Substitutions in a minibinder against a C_GCAxxG_C_C family protein

The target was a C_GCAxxG_C_C family protein from Desulfuromonadales, or possibly one domain of it.

Target sequence: MPESATVAEKAGMLFASGHNCTQAVFVATTGEEDPRILKMAEAFGGGIGGAKCLCGAVTGGVMALSIKDRGHLAARLVEEFKQNHRATCCAALSKSFRWNSREHRENCRRITQETAALTARLLQE

The starting design was a two-helix minibinder of 63 residues: SSEMISKSAQKIINMLKSIMRAIKKAMKEEEDEEYKKEFKKSVEKFKEIMQKFKKLLLEEEKE

Folding the sequences together gives this model.
């Protein structure tokens, strides 16, 4: 099952298994599990250091582009994310939901999956 | 030597720099002043995180 999963499906499963959105996007798109990187990524879930901005899923995509020597595409990731979601800040993306509710987590899972797919596409360019 | 950080550590440092650029881009393009204030908090918090991880990486390189 996991071997045939799309990148979006892998990111969603990683998120559901207890990874935050940053870790889920990064691992799903790169396959990289360096514990230093994953520990650093713990600080980005729900916004950087709890500040609710930047979206942790976008942060994970930026990390993936950087480690794959595609860091120059990070600006494009942010631009395309904003086109699709109309915001890049966690507070704005989730303003319709109570923080940490089931609905908030479901919205974050969807964003995580979509961001992983977008990141994977940019990695192919 | 201070010039020869491992390639692995350098990639992590580059990743941190890329995140900072992304935060600043999002902040500059944010039109809502409340969210712009949140991005400013994120920049300051990220500086703390970046300094911490750079220090840990340098200690790891010393063995």
């Amino acid at each position: 099952m996991p071997e045939s999963a799309t990148v979006a499906e892998k990111a969603g499963m990683l998120f559901a298994s207890g990874h935050n959105c940053t870790q889920a996007v990064f691992v799903a798109t790169t396959g990289e599990e360096d514990p230093r990187i994953l520990k650093m990524a713990e600080a980005f879930g729900g916004g950087i250091g709890g500040a609710k901005c930047l979206c942790g899923a976008v942060t994970g995509g930026v990390m993936a582009l950087s480690i794959k020597d595609r860091g120059h595409l990070a600006a494009r990731l942010v631009e395309e994310f904003k086109q699709n979601h109309r915001a890049t800040c966690c507070a704005a993306l989730s303003k319709s939901f109570r923080w940490n509710s089931r609905e908030h987590r479901e919205n974050c899972r969807r964003i995580t999956q979509e961001t992983a797919a977008l990141t994977a596409r940019l990695l192919q360019e | 030597s201070s010039e020869m950080i491992s390639k692995s550590a350098q990639k992590i440092i580059n990743m941190l720099k890329s995140i900072m650029r992304a935060i600043k881009k999002a902040m500059k393009e944010e039109e809502d002043e409340e969210y712009k204030k949140e991005f400013k908090k994120s920049v300051e918090k990220f500086k703390e995180i970046m300094q911490k991880f750079k220090k840990l990486l340098l200690e790891e390189e010393k063995e």

The target's site combined nonpolar helical residues (I37, M40, F44, M63), a loop from I48 to L54 and a neighbouring loop bearing T88 and C89, with charged R36, E79 and K82 nearby. All structures were computed, and every statement about binding rests on a prediction, not a measurement. Each variant was made from the best design so far and compared with it; substitutions always refer to the binder.

1. L16Y/F39I/K45L/F53K was expected to reduce affinity. Binder F39 had rested against target C53, L54, T88 and C89, but the smaller isoleucine reached only the cysteines. Replacing F53 with lysine gave up its contact with target M40, which Y16 still touched. The loss of aromatic packing at both ends of the site probably contributed.

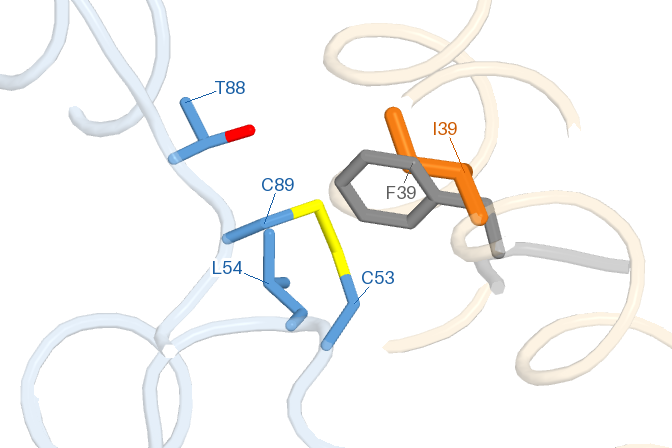
F39I beside target C53, L54, T88 and C89, with the old side chain gray, the new one orange and the target's residues blue, as in all close-ups. Here and below, any dashes link polar atoms that lie close in one sampled model; the text counts only contacts that most of the models share.

2. With I12E/E30D/F39I, predicted binding was weaker. Binder E12 formed a salt bridge with target R36, but it lost isoleucine's contact with target M40 and lay near the like charge of target D34. Binder I39 kept only target C89, and position 30 remained marginal. The new ion pair apparently did not repay the lost nonpolar contact.

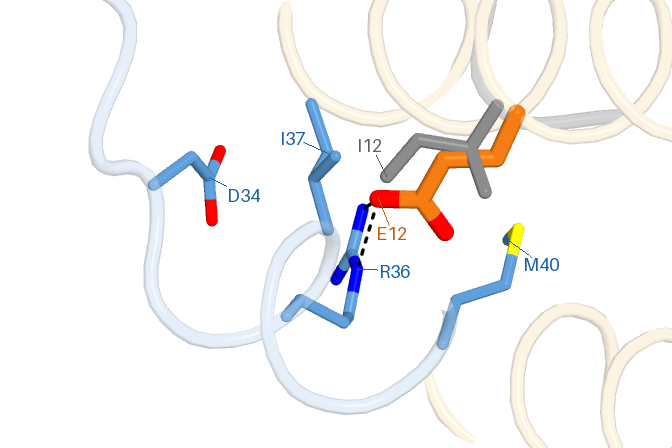
I12E with target D34, R36, I37 and M40.

3. Predicted binding was reduced by I12L/K45L/E60L. Leucine at 12 kept target R36 and I37 but missed M40, suggesting that isoleucine's shape mattered as well as its hydrophobicity. Binder L45 met target G49, and L60 found no steady partner. Elsewhere, binder M15, K25 and I49 lost their contacts with target F26, V78 and F44, respectively.

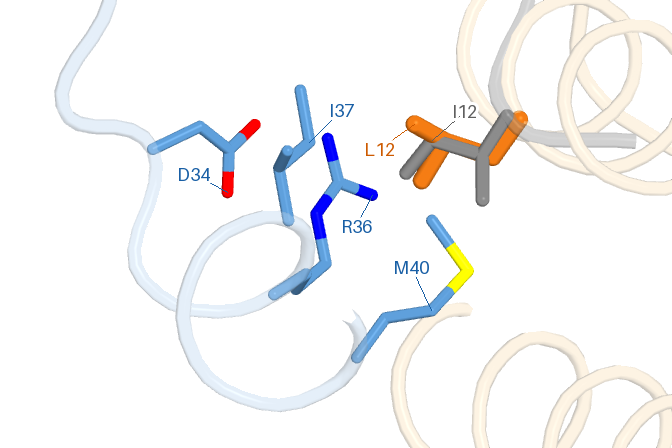
I12L with target D34, R36, I37 and M40.

4. S8D/A26N/E30D/F53Y gave weaker predicted binding. Aspartate at 8 lost serine's hydrogen bond to target R36, despite its complementary charge. Binder N26 gained hydrogen bonds to target K82 and T88, but nearby K25 left target V78 and F39 left target L54, perhaps because the larger residue shifted the helices. Binder Y53 touched target M40 as phenylalanine had.

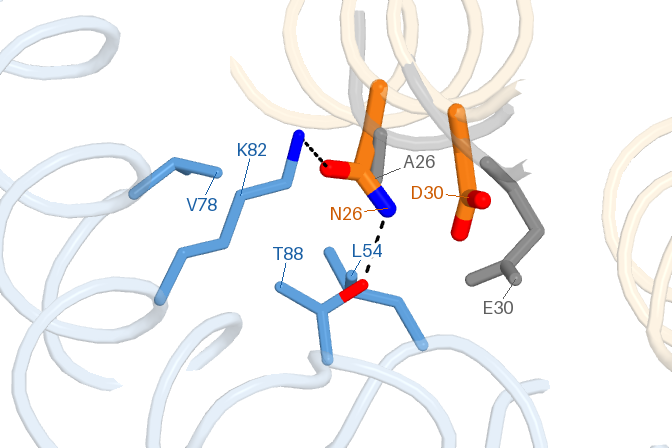
A26N and E30D with target L54, V78, K82 and T88.

5. K45E/F53W was expected to enhance affinity. Phenylalanine at 53 had contacted only target M40, whereas tryptophan also covered target R36 and K39. A broad indole ring suits the long side chains of arginine and lysine. Binder E45 settled against target I48, and E38 gained a hydrogen bond to the backbone of target K52. Neither substitution was tested alone, and both were carried forward.

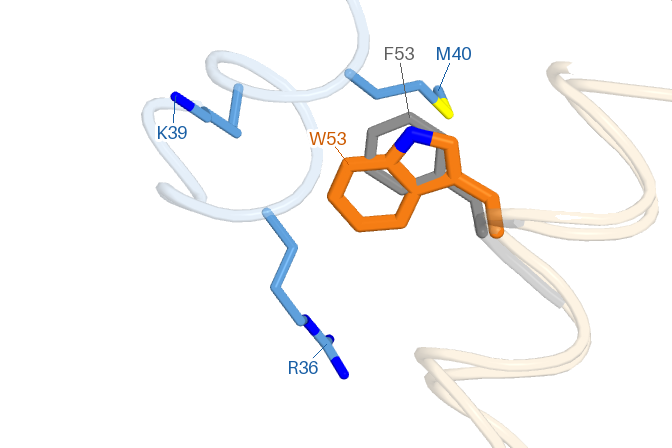
F53W with target R36, K39 and M40.

6. For M15F/K41M/I49H, predicted binding was far weaker, and no reliable complex was modelled. Binder M15 had fitted among target F26, I37, M40, M63 and I67, where a rigid ring may have lacked room. I49H also put a polar group where isoleucine had met target F44. Without a dependable structure, the cause remained uncertain.

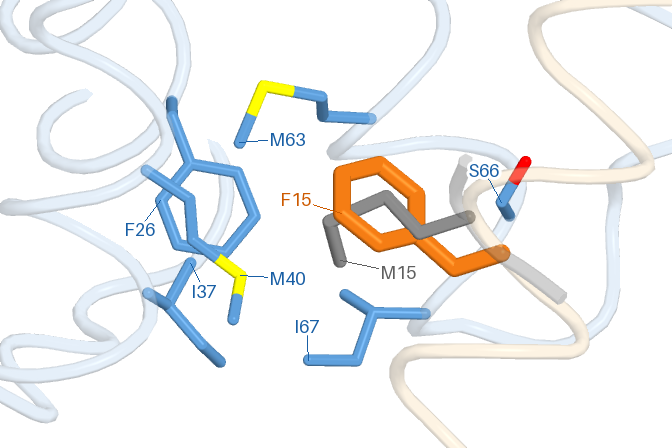
M15F with target F26, I37, M40, M63, S66 and I67.

7. N14S/K25Q/S42K/E45Q reduced predicted binding. Glutamine at 25 kept lysine's packing but exchanged the salt bridge with target E79 for a hydrogen bond. Binder K42 reached target I48, A51 and C53, yet lost serine's hydrogen bond to the target C53 backbone. Binder Q45 only grazed target I48, and E38 lost its bond to target K52, so the long lysine may have disturbed the fit along this loop.

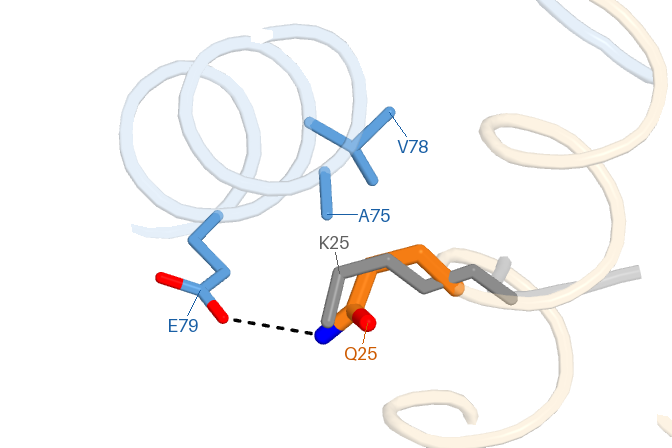
K25Q with target A75, V78 and E79.

8. Predicted binding improved with A9S/M15Q/K25F/F46H. Binder S9 added a hydrogen bond to target R36. Glutamine at 15 made fewer nonpolar contacts than methionine, but it kept target M40 and M63 and hydrogen-bonded to the latter's backbone, plausibly satisfying a polar group in a greasy pocket. Binder F25 lay across target A75, V78 and E79 without the former salt bridge, while H46 kept target F44 but lost I48. The substitutions were retained together, their separate contributions unknown.

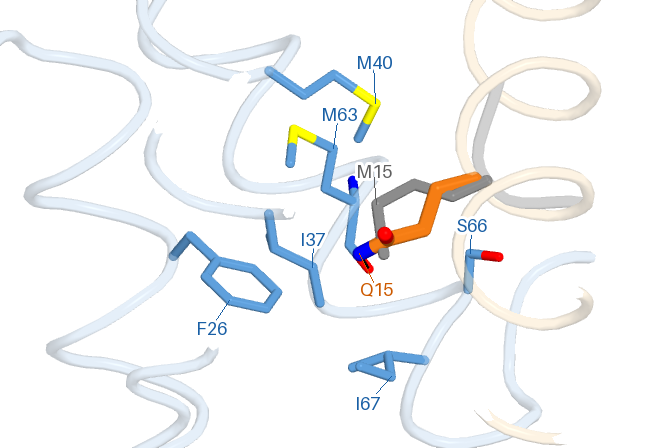
M15Q with target F26, I37, M40, M63, S66 and I67.

9. A26G/W53F was expected to reduce affinity greatly. Phenylalanine at 53 held target K39 and M40 but no longer reached R36, consistent with a need for the larger ring. Position 26 made little contact before or after, but glycine tends to destabilize helices and may have shared the responsibility.

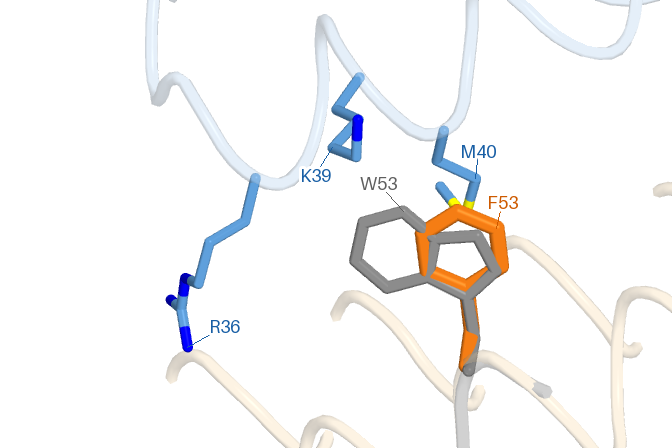
W53F with target R36, K39 and M40.

10. L16F/E38D weakened predicted binding. Binder F16 added target F44 to leucine's contact with M40, but binder I12, I23 and I49 lost their packing on target M40, I48 and F44, respectively. The ring may therefore have displaced its neighbours. The shorter acid at 38 touched target A51 instead of C53.

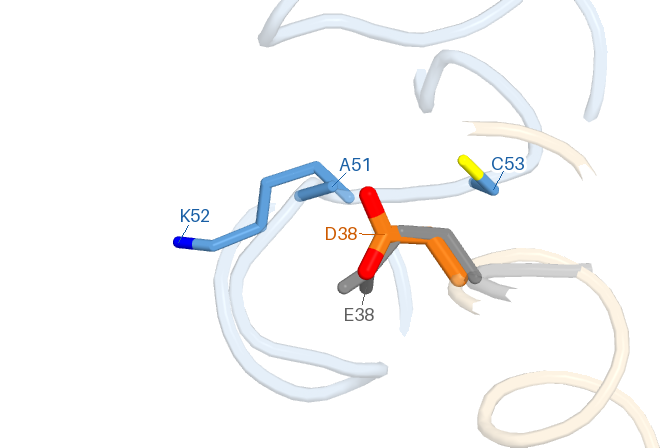
E38D with target A51, K52 and C53.

11. With A22Q/K41N/S42L/E45P, predicted binding fell sharply, and the binder could not be placed with confidence. The small binder residues A22 and S42 had lain against target V62 and the C53 backbone, where larger replacements may have been crowded. Proline at 45 was also likely to distort the second helix, since it cannot donate a backbone hydrogen bond.

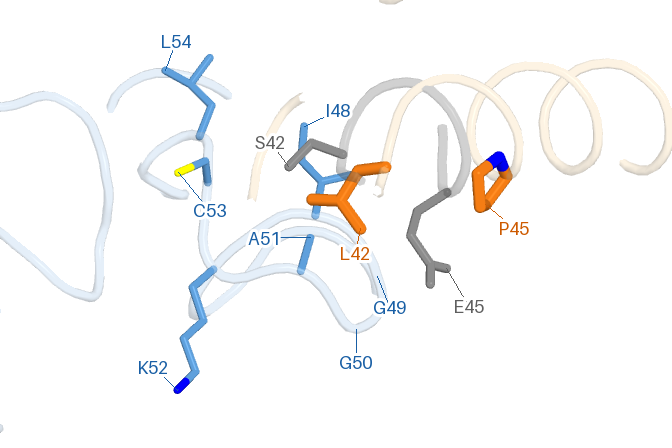
S42L and E45P, laid onto the earlier design's pose, with the target loop from I48 to L54.

12. E38D/K41H/S42N/L57P also gave much weaker predicted binding and no trustworthy pose. Binder E38 and S42 had both engaged target C53, and this variant shortened one while enlarging the other. Binder L57 had scarcely touched the target, so any harm from proline probably came through the helix itself.

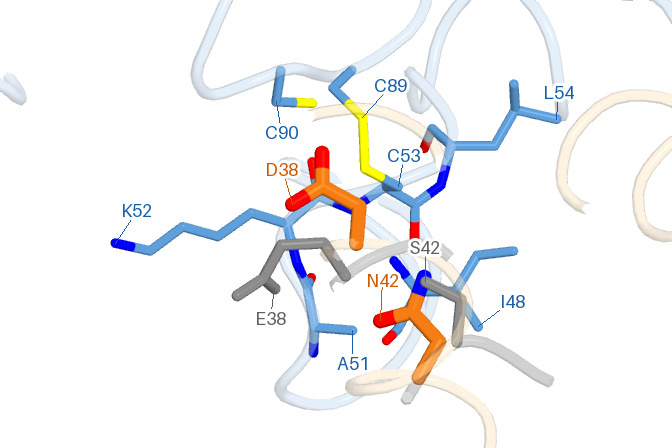
S42N and E38D, laid onto the earlier design's pose, with target I48, A51, K52, C53, L54, C89 and C90.

13. A large loss of affinity was predicted for S9D/A26V/S42I/W53M, whose position on the target was unresolved. The substitutions replaced both S9 and W53, which had engaged target R36, and put β-branched side chains in place of small ones at 26 and 42. Lost aromatic coverage and crowding were both plausible causes.

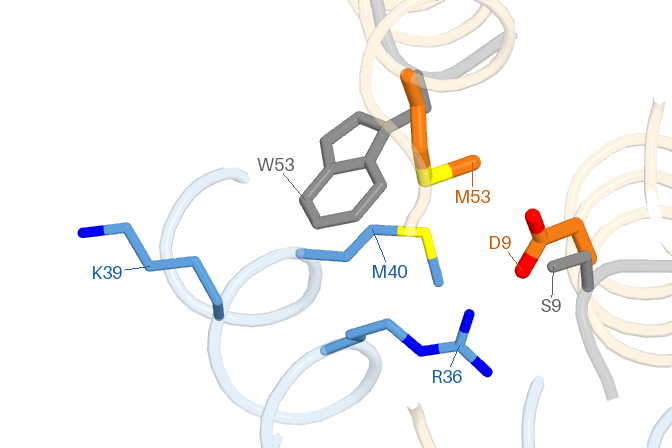
W53M and S9D, laid onto the earlier design's pose, with target R36, K39 and M40.

14. I23L/Y35D/F39M left predicted binding essentially unchanged. Position 23 switched from target I48 to L54, binder D35 lost tyrosine's contacts with target A91 and A92, and M39 kept only target C53 and C89. A new salt bridge between binder E30 and target K82 may have compensated. These aromatic residues were thus replaceable in this combination, but the variant was not adopted.

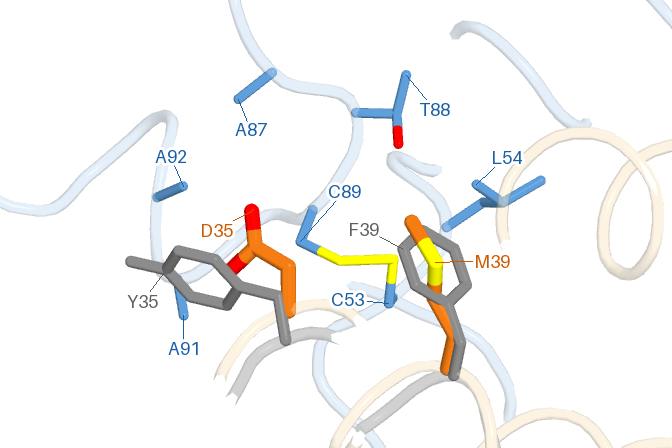
F39M and Y35D with target C53, L54, A87, T88, C89, A91 and A92.

15. Predicted binding was about the same with I23V/F25L. Valine at 23 kept target I48 and added L54, while leucine at 25 kept target A75 and V78 but lost E79. Smaller nonpolar side chains seemed adequate to cover these patches. The best design so far remained that of variant 8.

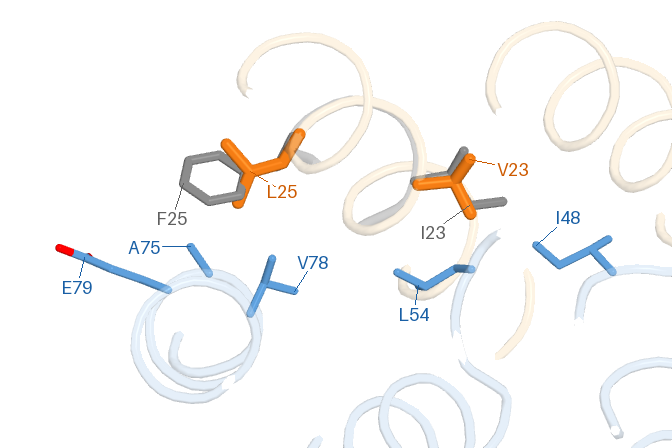
F25L and I23V with target I48, L54, A75, V78 and E79.

16. I12N/Q15M/F25I/I49F was expected to reduce affinity. Polar asparagine at 12 withdrew from target R36, I37 and M40, and binder S8 lost its hydrogen bond to target R36. Methionine at 15 regained target I37 and I67 but gave up glutamine's hydrogen bonding. Binder I25 lost target E79, whereas F49 added target M40 and A43 to F44. The added nonpolar contact apparently could not offset these losses.

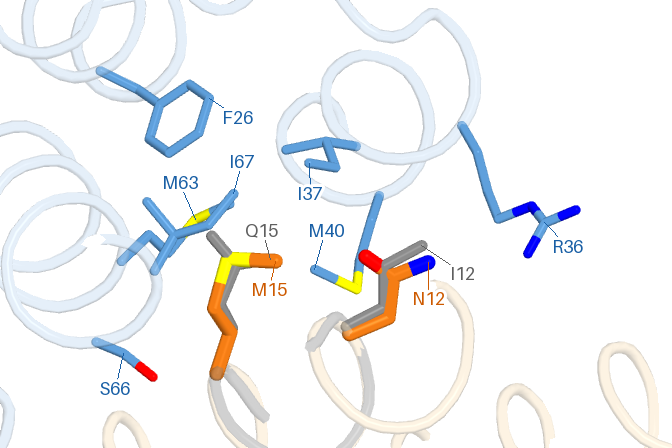
Q15M and I12N with target F26, R36, I37, M40, M63, S66 and I67.

17. F25L/F39I/S42M/E45Q made predicted binding much weaker. Binder M42 lost serine's hydrogen bond and spread over target I48, C53 and L54, while I39 barely reached the target. Binder L25 shifted toward target A74, Q45 met target I48 and G49, and distant W53 lost target R36. Since F25L had been tolerated in variant 15, the changes facing the loop were the likelier cause, perhaps by shifting the whole binder.

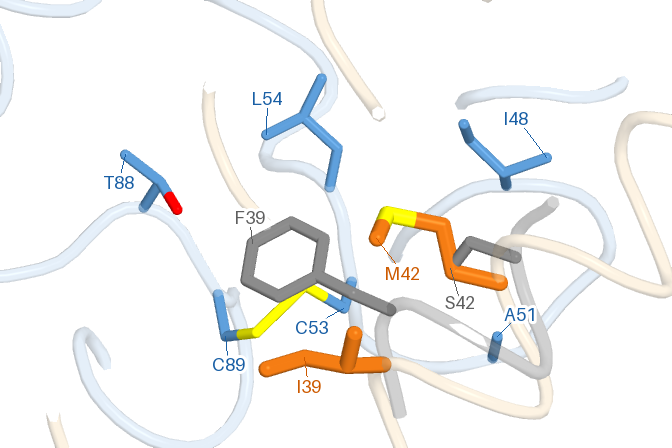
S42M and F39I with target I48, A51, C53, L54, T88 and C89.

18. With S18H/S42A/E60L, predicted binding was stronger. Serine at 18 had hardly touched the target, whereas histidine hydrogen-bonded to target S66 and rested against G71. Alanine at 42 gave up the hydrogen bond to target C53 but packed against target I48, and binder K41 gained a bond to the target G50 backbone. Small size may therefore have mattered more at 42 than a hydroxyl group. E60L removed a salt bridge with target R36, but the combination was favored and was kept.

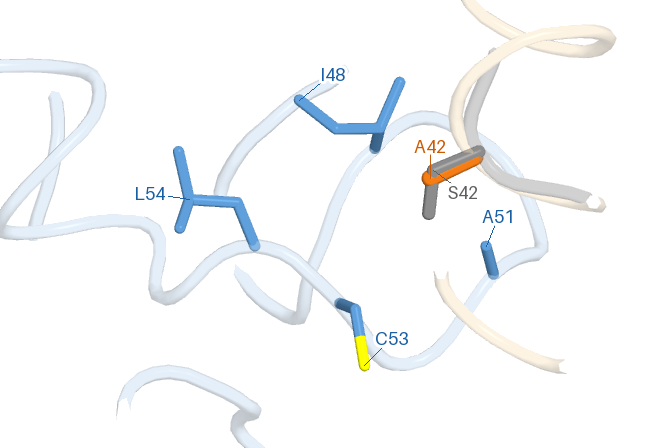
S42A with target I48, A51, C53 and L54.

Variant 18 was the best design overall, carrying A9S/M15Q/S18H/K25F/S42A/K45E/F46H/F53W/E60L. Its complex was modelled with confidence, and its predicted binding was far stronger than that of the starting design.

Final sequence: SSEMISKSSQKIINQLKHIMRAIKFAMKEEEDEEYKKEFKKAVEEHKEIMQKWKKLLLELEKE

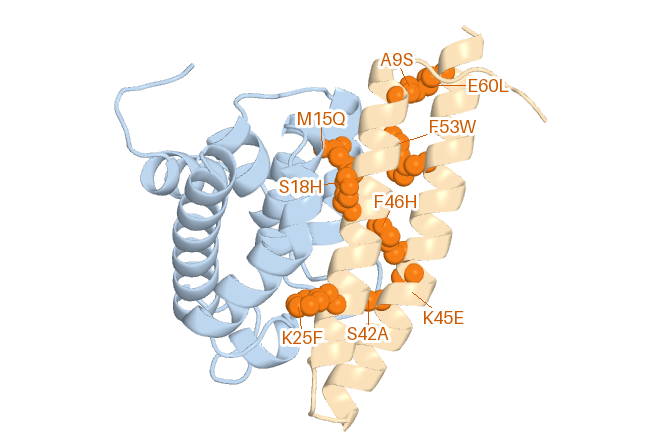
The final complex, with the target pale blue, the binder pale orange and the side chains that differ from the start shown as orange spheres.

Because substitutions were always tested in groups, the preferences of this target were inferred from patterns. The predictions favored a nonpolar core, with binder I12, L16 and I19 covering target I37, M40, F44 and M63, and I49 and H46 also meeting target F44. They favored tryptophan at 53 across target R36, K39 and M40, and medium or large nonpolar residues at 23 and 25, facing target I48 and L54 and target A75 and V78, respectively. Phenylalanine at 39 covered the target's C53 and C89 loops, although methionine was tolerated in one combination.

The favored polar residues supplied well-placed hydrogen bonds: binder S8 and S9 to target R36, Q15 to the target M63 backbone, H18 to target S66, and E38 and K41 to the target's loop backbone. Beside that loop, the predictions favored alanine or serine at 42, with glutamate at 45.

The changes to avoid, judging by the predictions, were anything larger than serine at 42, replacement of I12, A26 or W53, isoleucine at 39, aspartate at 38, aromatic rings at 15 or 16, and proline within a helix. Salt bridges were a poor guide, since predicted binding improved in variants that lost them at 25 and 60 and weakened in one that gained one at 12.